Mutating an antibody Fv against a Nitrospirota peroxiredoxin

The target was a peroxiredoxin from Nitrospirota, possibly a single domain of it, with this sequence: MSTTSKFVIFAHNATYDKLHQVATLGMTAAAMGKDVIIVLLFWTIKKLAEGKIDQIDFPPEYAESAEEVTRLLKEKKVPKISEMFQDAKHVGKLRLIACSAGLEYMGVDAGAVERSVDEVLGLPAILSLTTDAETKLFI

The binder began as this antibody Fv: VH: QVQLVQSGAEVKKPGSSVKVSCKASGYTFSNYPIHWVRQAPGQGLEWIGYIYPSSGSTEYNQKFKDKATITADESTNTAYMELSSLRSEDTAVYYCARIKLVSDYWGQGTLVTVSS VL: DIQMTQSPSTLSASVGDRVTITCSASSSLVPIHWYQQKPGKAPKLLIYTTSNLKSGVPARFSGSGSGTEFTLTISSLQPDDFATYYCHQQFSLPRTFGQGTKVEVK

The two are predicted to dock like this:
């Protein structure tokens, strides 16, 4: 019996630490043969549309660690977030889907979003695609 | 540059099936969904469904779920739509299209005529 | 399914006229798109996300609206604008189109 389970990540928080978890979990799930759907909401759409998805930033309470962690990430040659998403598509199934409400409310360039994501859908369509997912994570 | 070229017109008898092809060029086929849209003579546009070629993932308008089967072949950059159990009301022009948000590219359309 | 209802179905107009087409959606919060189709041709996108002109579309075209009510306006109709216009939504699945508005010469 061969069925492909959906693995869904709803990603709204756009600090590097959160995006790194989204990308790592997404890539790992794709490598395990899951149908991975990453739904971009609010801040992740804005960061992506501004061309800043790879920017290394942290929550305010960890801002003092940012310089040292950035140095370690470079020393260890940790891939960029964008590279991890692209690699995941080579390893397995992964789609980036932007919520259309985010485009409308965040004042972002629709062309930049179209070039950066696989689909732009309204929330009802996103819920239809993701309701039956085996795994749903909110990060 | 981006081009979608569809197979030629078909005349079919009721109860038979037809497979319409849509060959893409000028872009990386696997990176964009292909949509199918129909237009009956003198009528409006109806969305049938789409396929995402890299994953084979499909979504269908429920109205067409038992009528249409959408597939893609990455090795030939070609999407297909098969219509089964044809009836006279399936007579229409069928378009393939690459649609996302700010851009669209359409095939020239394929007329499928179902008559006895 | 979100139903998209256009008004009018057919509109007779002369070159230079201001043309207004309305589209009513059966549920709110639908960003909509407008397509133009000429006889024997595939549709083409004019306006995305309610009010944004696609690159290369003349400035005489504009879109507006919110909630459930949307309009396409052609400020001064040109000979090239005689066509059928469709509103479209991808907010909910299935994607749906309005029934179309044919703009024809008076």
């Amino acid at each position: 019996m061969s069925t492909t389970s959906k693995f869904v990540i709803f990603a709204h928080n756009a600090t590097y630490d959160k995006l790194h978890q989204v990308a790592t979990l997404g890539m790992t799930a794709a490598a395990m043969g899951k149908d991975v759907i990453i739904v971009l909401l609010f801040w992740t759409i804005k960061k992506l549309a501004e061309g800043k998805i790879d920017q290394i930033d942290f929550p305010p309470e960890y801002a003092e660690s940012a310089e040292e962690v950035t140095r370690l990430l470079k020393e260890k040659k940790v891939p960029k977030i964008s590279e991890m998403f692209q690699d995941a598509k080579h390893v397995g199934k992964l789609r980036l889907i932007a919520c259309s409400a985010g485009l409308e409310y965040m004042g972002v360039d629709a062309g930049a979003v179209e070039r950066s994501v696989d689909e732009v859908l309204g929330l009802p369509a996103i819920l239809s695609l993701t309701t039956d997912a085996e795994t749903k994570l909110f990060i | 540059q981006v081009q979608l070229v569809q197979s030629g017109a078909e005349v079919k008898k009721p109860g038979s099936s037809v497979k319409v092809s849509c060959k893409a060029s000028g872009y990386t086929f696997s990176n964009y969904p292909i949509h199918w849209v129909r237009q009956a003579p003198g009528q409006g546009l109806e969305w049938i469904g789409y396929i995402y070629p890299s994953s084979g993932s499909t979504e269908y308008n429920q109205k067409f779920k038992d009528k249409a089967t959408i597939t893609a072949d990455e090795s030939t950059n070609t999407a297909y739509m098969e219509l089964s159990s044809l009836r006279s009301e399936d007579t229409a022009v069928y378009y393939c299209a690459r649609i996302k948000l700010v851009s669209d590219y359409w095939g020239q359309g394929t007329l499928v005529t179902v008559s006895s | 399914d979100i139903q998209m209802t256009q008004s009018p179905s057919t509109l007779s107009a002369s070159v230079g006229d201001r043309v207004t087409i309305t589209c009513s959606a059966s549920s709110s919060l639908v960003p909509i798109h407008w397509y133009q189709q000429k006889p024997g041709k595939a549709p083409k996108l004019l306006i995305y996300t309610t009010s944004n002109l696609k690159s290369g579309v003349p400035a005489r075209f504009s879109g507006s609206g919110s909630g459930t009510e949307f309009t396409l306006t052609i400020s001064s109709l040109q000979p090239d604008d005689f066509a059928t216009y469709y509103c479209h939504q991808q907010f909910s699945l299935p994607r749906t189109f309005g029934q179309g508005t044919k703009v024809e010469v008076k």

The site on the target combined a strand and its flanking loops, from V117 to G122, with helices carrying S100, A110, E114 and A125, and another strand carrying K93 and R95. Numbering is sequential along each chain and follows no antibody scheme. None of these binders was made or assayed, so every structure and binding effect is a prediction. Each step was compared with the baseline, the best design up to that point.

The first step combined heavy-chain N31→Y and V102→Y, and predicted affinity decreased sharply. The asparagine had only grazed target D118, whereas the valine lay against target A110, G111 and E114. The variant could not be placed reliably. A tyrosine may have been too bulky for the valine's spot, but the two mutations were not separated.

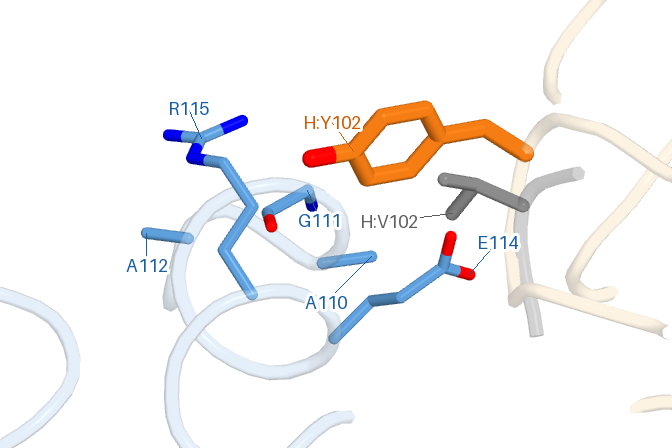
Heavy-chain V102→Y is overlaid on the earlier pose near target A110, G111 and E114, with the old side chain gray, the new one orange and the target blue. In every panel, a dashed line is a polar contact in that particular model; some don't hold up in repeat predictions, and the text doesn't count them.

Light-chain F91→M also brought a large decrease in predicted affinity. The phenylalanine had rested on target G122 and P124, with main-chain hydrogen bonds to G122 and A125. Methionine gave no trustworthy model of the complex, leaving the cause unclear.

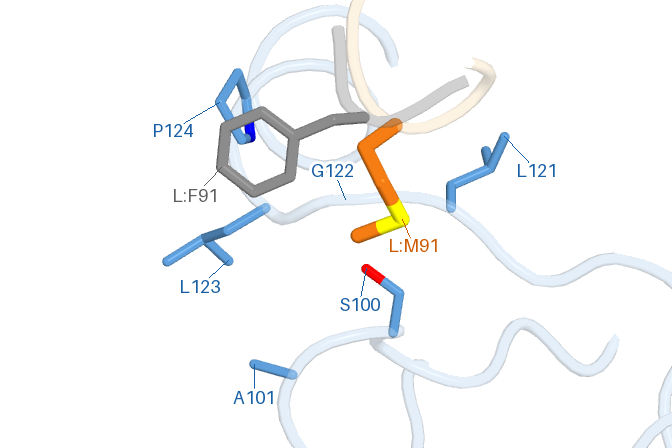
Light-chain F91→M is overlaid on the earlier pose near target G122 and P124.

With light-chain V30→S and F91→D, predicted affinity increased, and both entered the baseline. The serine brushed target S100 and E104, where valine had made no steady contact. The aspartate gave up the ring's packing but retained the main-chain bond to target A125. These contacts do not explain the gain, though they show that the ring was dispensable in this pairing.

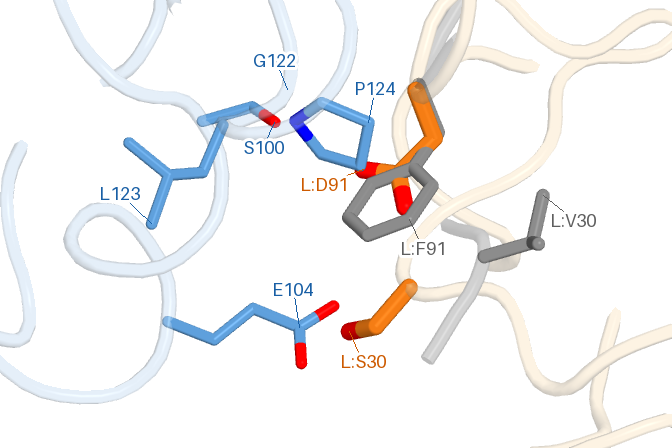
Light-chain V30→S and F91→D appear with target S100, E104, G122 and P124.

Next came heavy-chain K100→N with light-chain L93→Y, and predicted affinity decreased steeply. The lysine had hydrogen-bonded to the backbone of target E114 and V117, while the leucine touched target A125 and L129. Asparagine is probably too short to reproduce those bonds, but the variant's placement was uncertain and either mutation could have been responsible.

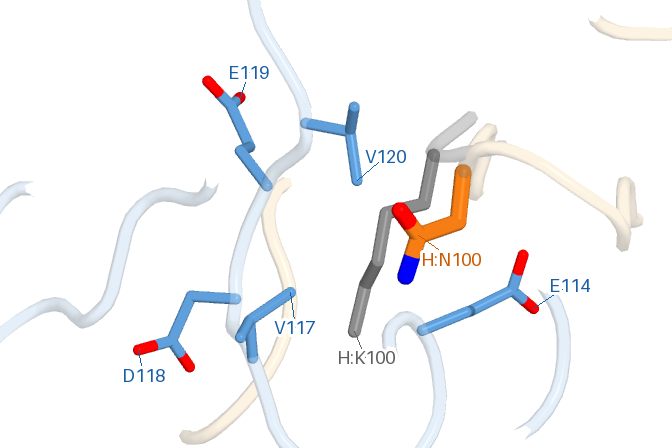
Heavy-chain K100→N is shown beside target E114, V117 and D118.

Heavy-chain S55→D and light-chain L93→F together increased predicted affinity and were kept. The phenylalanine added target L121 to the leucine's contacts, and neighboring light-chain D91 and S92 settled against target G122 and P124. The aspartate still touched target K93, but lost a backbone hydrogen bond to it and sat near the like charge of target D35. Fuller coverage of the hydrophobic patch seems the likelier benefit, although neither mutation was tried alone.

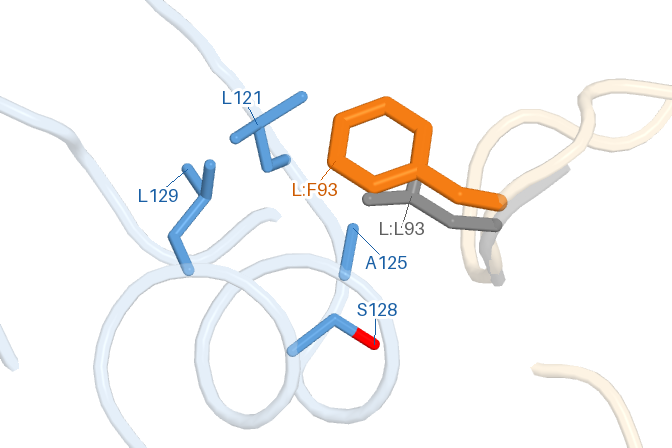
Light-chain L93→F is shown with target L121, A125 and L129.

Pairing heavy-chain V102→R with light-chain F93→M decreased predicted affinity greatly. No dependable arrangement emerged. The mutations removed both the ring lying on target L121, A125 and L129 and the compact valine against target A110 and E114. Both large replacements for that valine had now fared badly, suggesting limited room, though each came with another mutation.

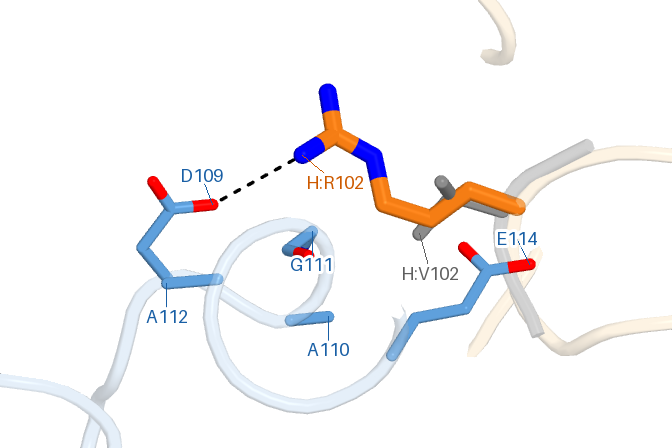
Heavy-chain V102→R appears near target A110, G111 and E114.

After heavy-chain Y32→A and L101→F, predicted affinity decreased. The alanine lost the tyrosine's contact with target E114. The phenylalanine kept the leucine's contacts with target L103, A110 and V120 and reached S100, but its backbone no longer bonded to E114. Heavy-chain Y52 also lost its hydrogen bond to target D118, so the added packing may have cost more valuable polar contacts.

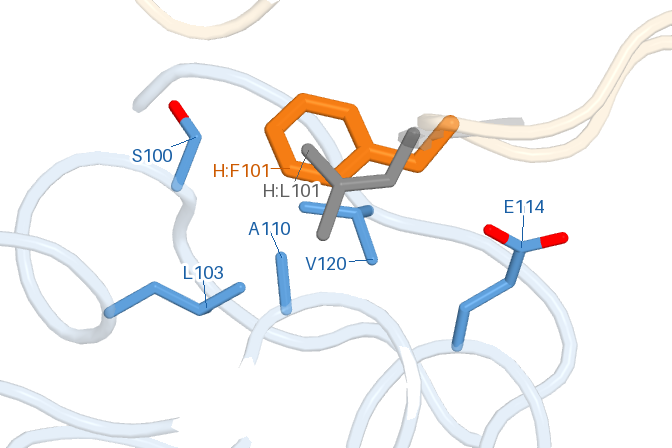
Heavy-chain L101→F is shown among target S100, L103, A110 and V120.

On its own, heavy-chain K100→R decreased predicted affinity. Arginine preserved the charge and the bonds to the backbone of target E114 and V117, and traded packing on target D118 for a bond to its backbone. The slimmer tip of lysine may fit this spot better than a broad guanidinium group, despite the extra hydrogen bond.

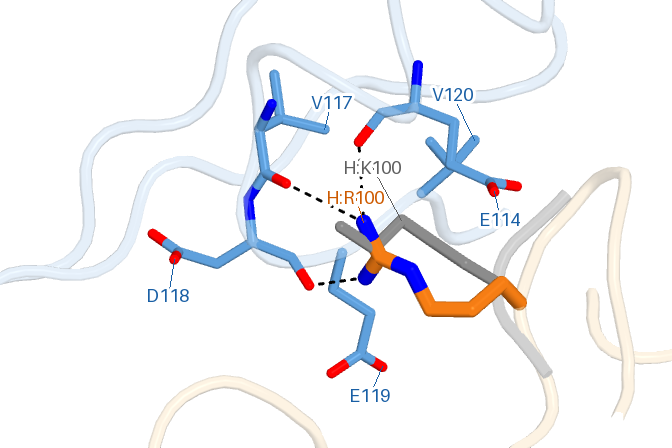
Heavy-chain K100→R appears with target E114, V117 and D118.

The following step joined heavy-chain L101→Y to light-chain D91→L, and predicted affinity decreased. The new leucine kept the aspartate's contacts with target G122 and A125, while the tyrosine retained its predecessor's contacts and added target S100. The contacts alone do not account for the decline.

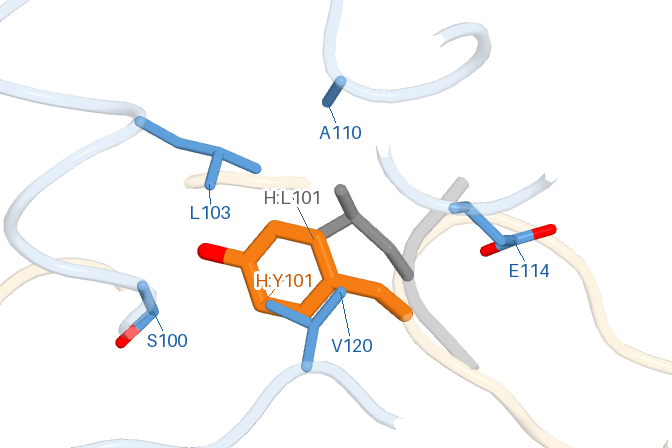
Heavy-chain L101→Y is drawn with target S100, L103, A110 and V120.

Heavy-chain L101→W, made alone, led to a decrease in predicted affinity. Tryptophan reached target S100 but left A110. Farther away, heavy-chain Y52 lost its bond to target D118, and light-chain D91 and S92 stopped packing against target G122 and P124. All three aromatic replacements had appeared in poorer designs, suggesting that this hydrophobic recess suited the smaller leucine.

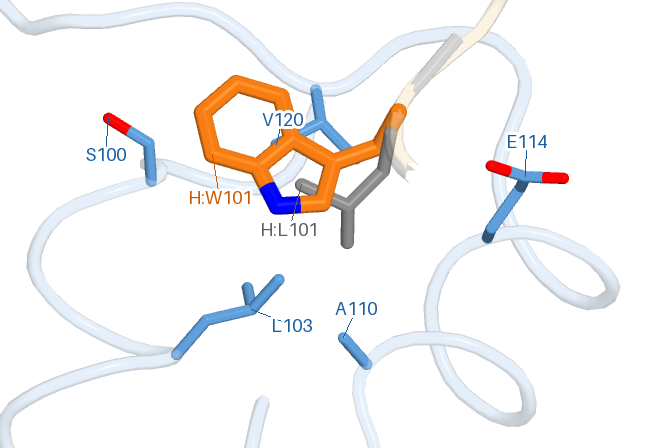
Heavy-chain L101→W appears among target S100, L103, A110 and V120.

Heavy-chain P33→Y increased predicted affinity and joined the baseline. Proline had scarcely reached target D118 and E119, whereas tyrosine lay against both and hydrogen-bonded to target R95. A ring tipped with a hydroxyl can cover surface while satisfying polar neighbors. That apparently outweighed the contacts lost between light-chain S92 and target P124, and between light-chain F93 and target L129.

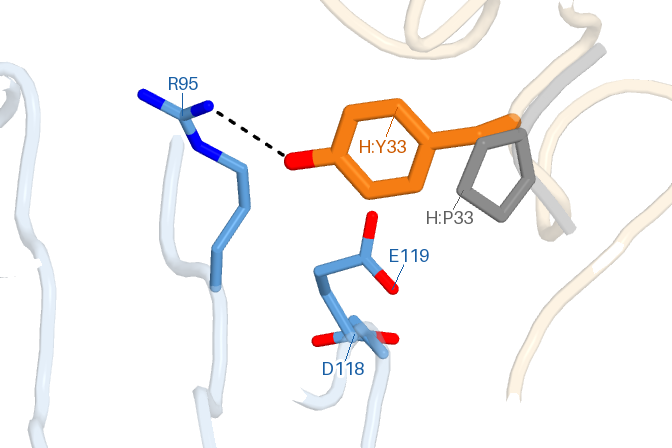
Heavy-chain P33→Y is shown with target R95, D118 and E119.

Heavy-chain S103→T left predicted affinity essentially unchanged, so serine stayed. Both residues bonded to target E114 through backbone and hydroxyl. Threonine added some packing there, to no evident benefit.

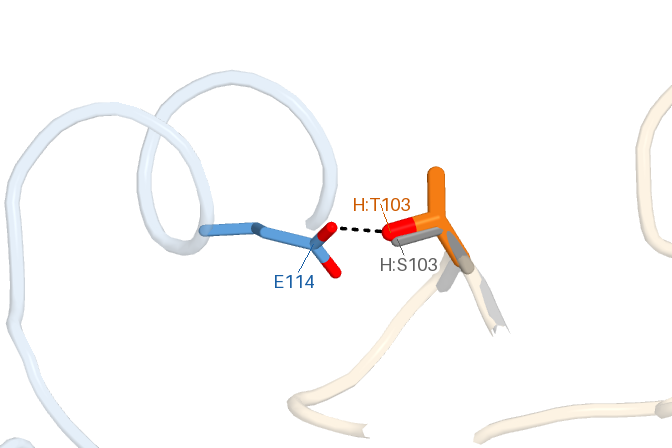
Heavy-chain S103→T is drawn beside target E114.

When heavy-chain S54→Y was combined with light-chain P31→F, predicted affinity increased, and both were carried forward. Serine had made no lasting contact, but tyrosine lay along target K89 and K93 and hydrogen-bonded to the backbone of K89, G92 and L94. The phenylalanine firmed up a glancing contact with target S100. Heavy-chain S57 gained a bond to target R95, light-chain S30 switched its bond from target E104 to S100, and light-chain Q90 lost a main-chain bond to target G122. Either ring could have helped by filling unused space.

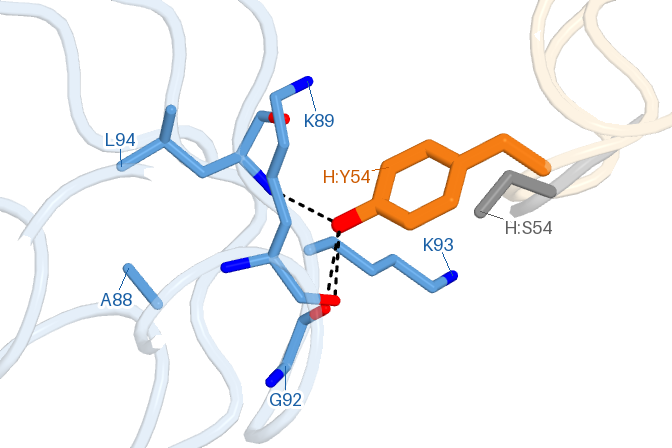
Heavy-chain S54→Y appears with target K89, G92, K93 and L94.

Heavy-chain Y52→D with light-chain D91→N produced a large decrease in predicted affinity. The asparagine preserved the old contacts with target S100, G122 and A125. The new aspartate, however, lost the tyrosine's packing on target R95 and D118 and its bond to D118. Heavy-chain Y54 also loosened, although heavy-chain D55 gained a salt bridge to target K93. Replacing a ring with a negative charge near an acidic residue was probably the main harm.

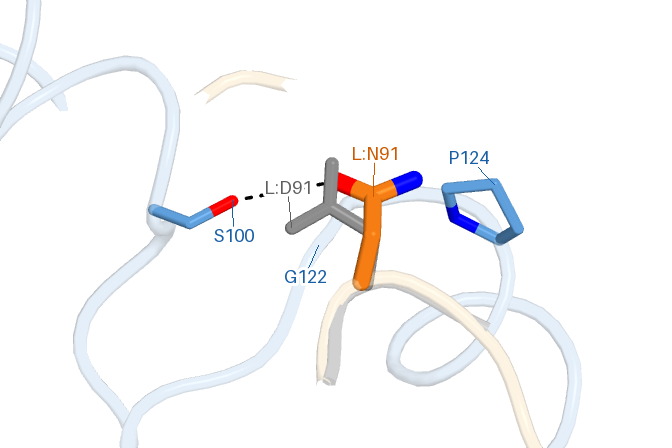
Light-chain D91→N is shown with target S100, G122 and P124.

The best design carried heavy-chain P33→Y, S54→Y and S55→D with light-chain V30→S, P31→F, F91→D and L93→F. Its predicted affinity was far above that of the starting Fv, and its interface was modelled with confidence. Its sequence was: VH: QVQLVQSGAEVKKPGSSVKVSCKASGYTFSNYYIHWVRQAPGQGLEWIGYIYPYDGSTEYNQKFKDKATITADESTNTAYMELSSLRSEDTAVYYCARIKLVSDYWGQGTLVTVSS VL: DIQMTQSPSTLSASVGDRVTITCSASSSLSFIHWYQQKPGKAPKLLIYTTSNLKSGVPARFSGSGSGTEFTLTISSLQPDDFATYYCHQQDSFPRTFGQGTKVEVK

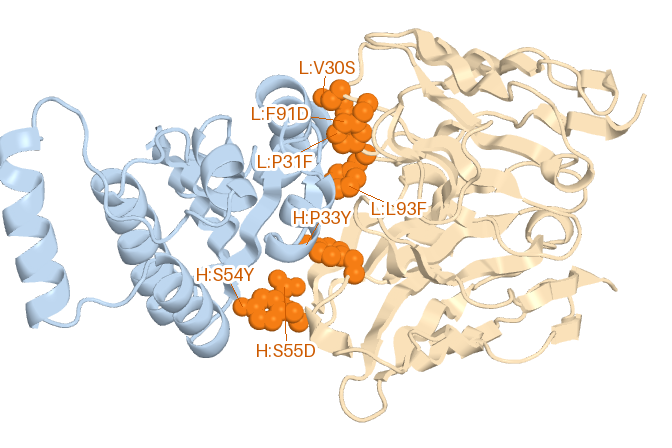
The whole final complex shows the target in pale blue and the binder in pale orange, with side chains that differ from the start as orange spheres.

The predictions favored keeping heavy-chain K100, L101, V102 and S103 gathered around target E114: a lysine to reach the target backbone, two modest aliphatic side chains against target A110, and a small hydroxyl, for which threonine served about equally well. They also favored tyrosines at heavy-chain 33, 52 and 54, which combined packing with hydrogen bonds across target K89 to R95, D118 and E119, alongside the unmutated heavy-chain Y50.

On the light chain, the favored residues were F93 on the hydrophobic patch at target L121, S30 and F31 by target S100, and D91 with its main chain bonded to target G122 and A125, though each arrived in a pair of mutations. The predictions argued against aromatics at heavy-chain 101, arginine at heavy-chain 100 and methionine at light-chain 91. Less certainly, they also disfavored asparagine at heavy-chain 100, bulk at heavy-chain 102 and an acid at heavy-chain 52.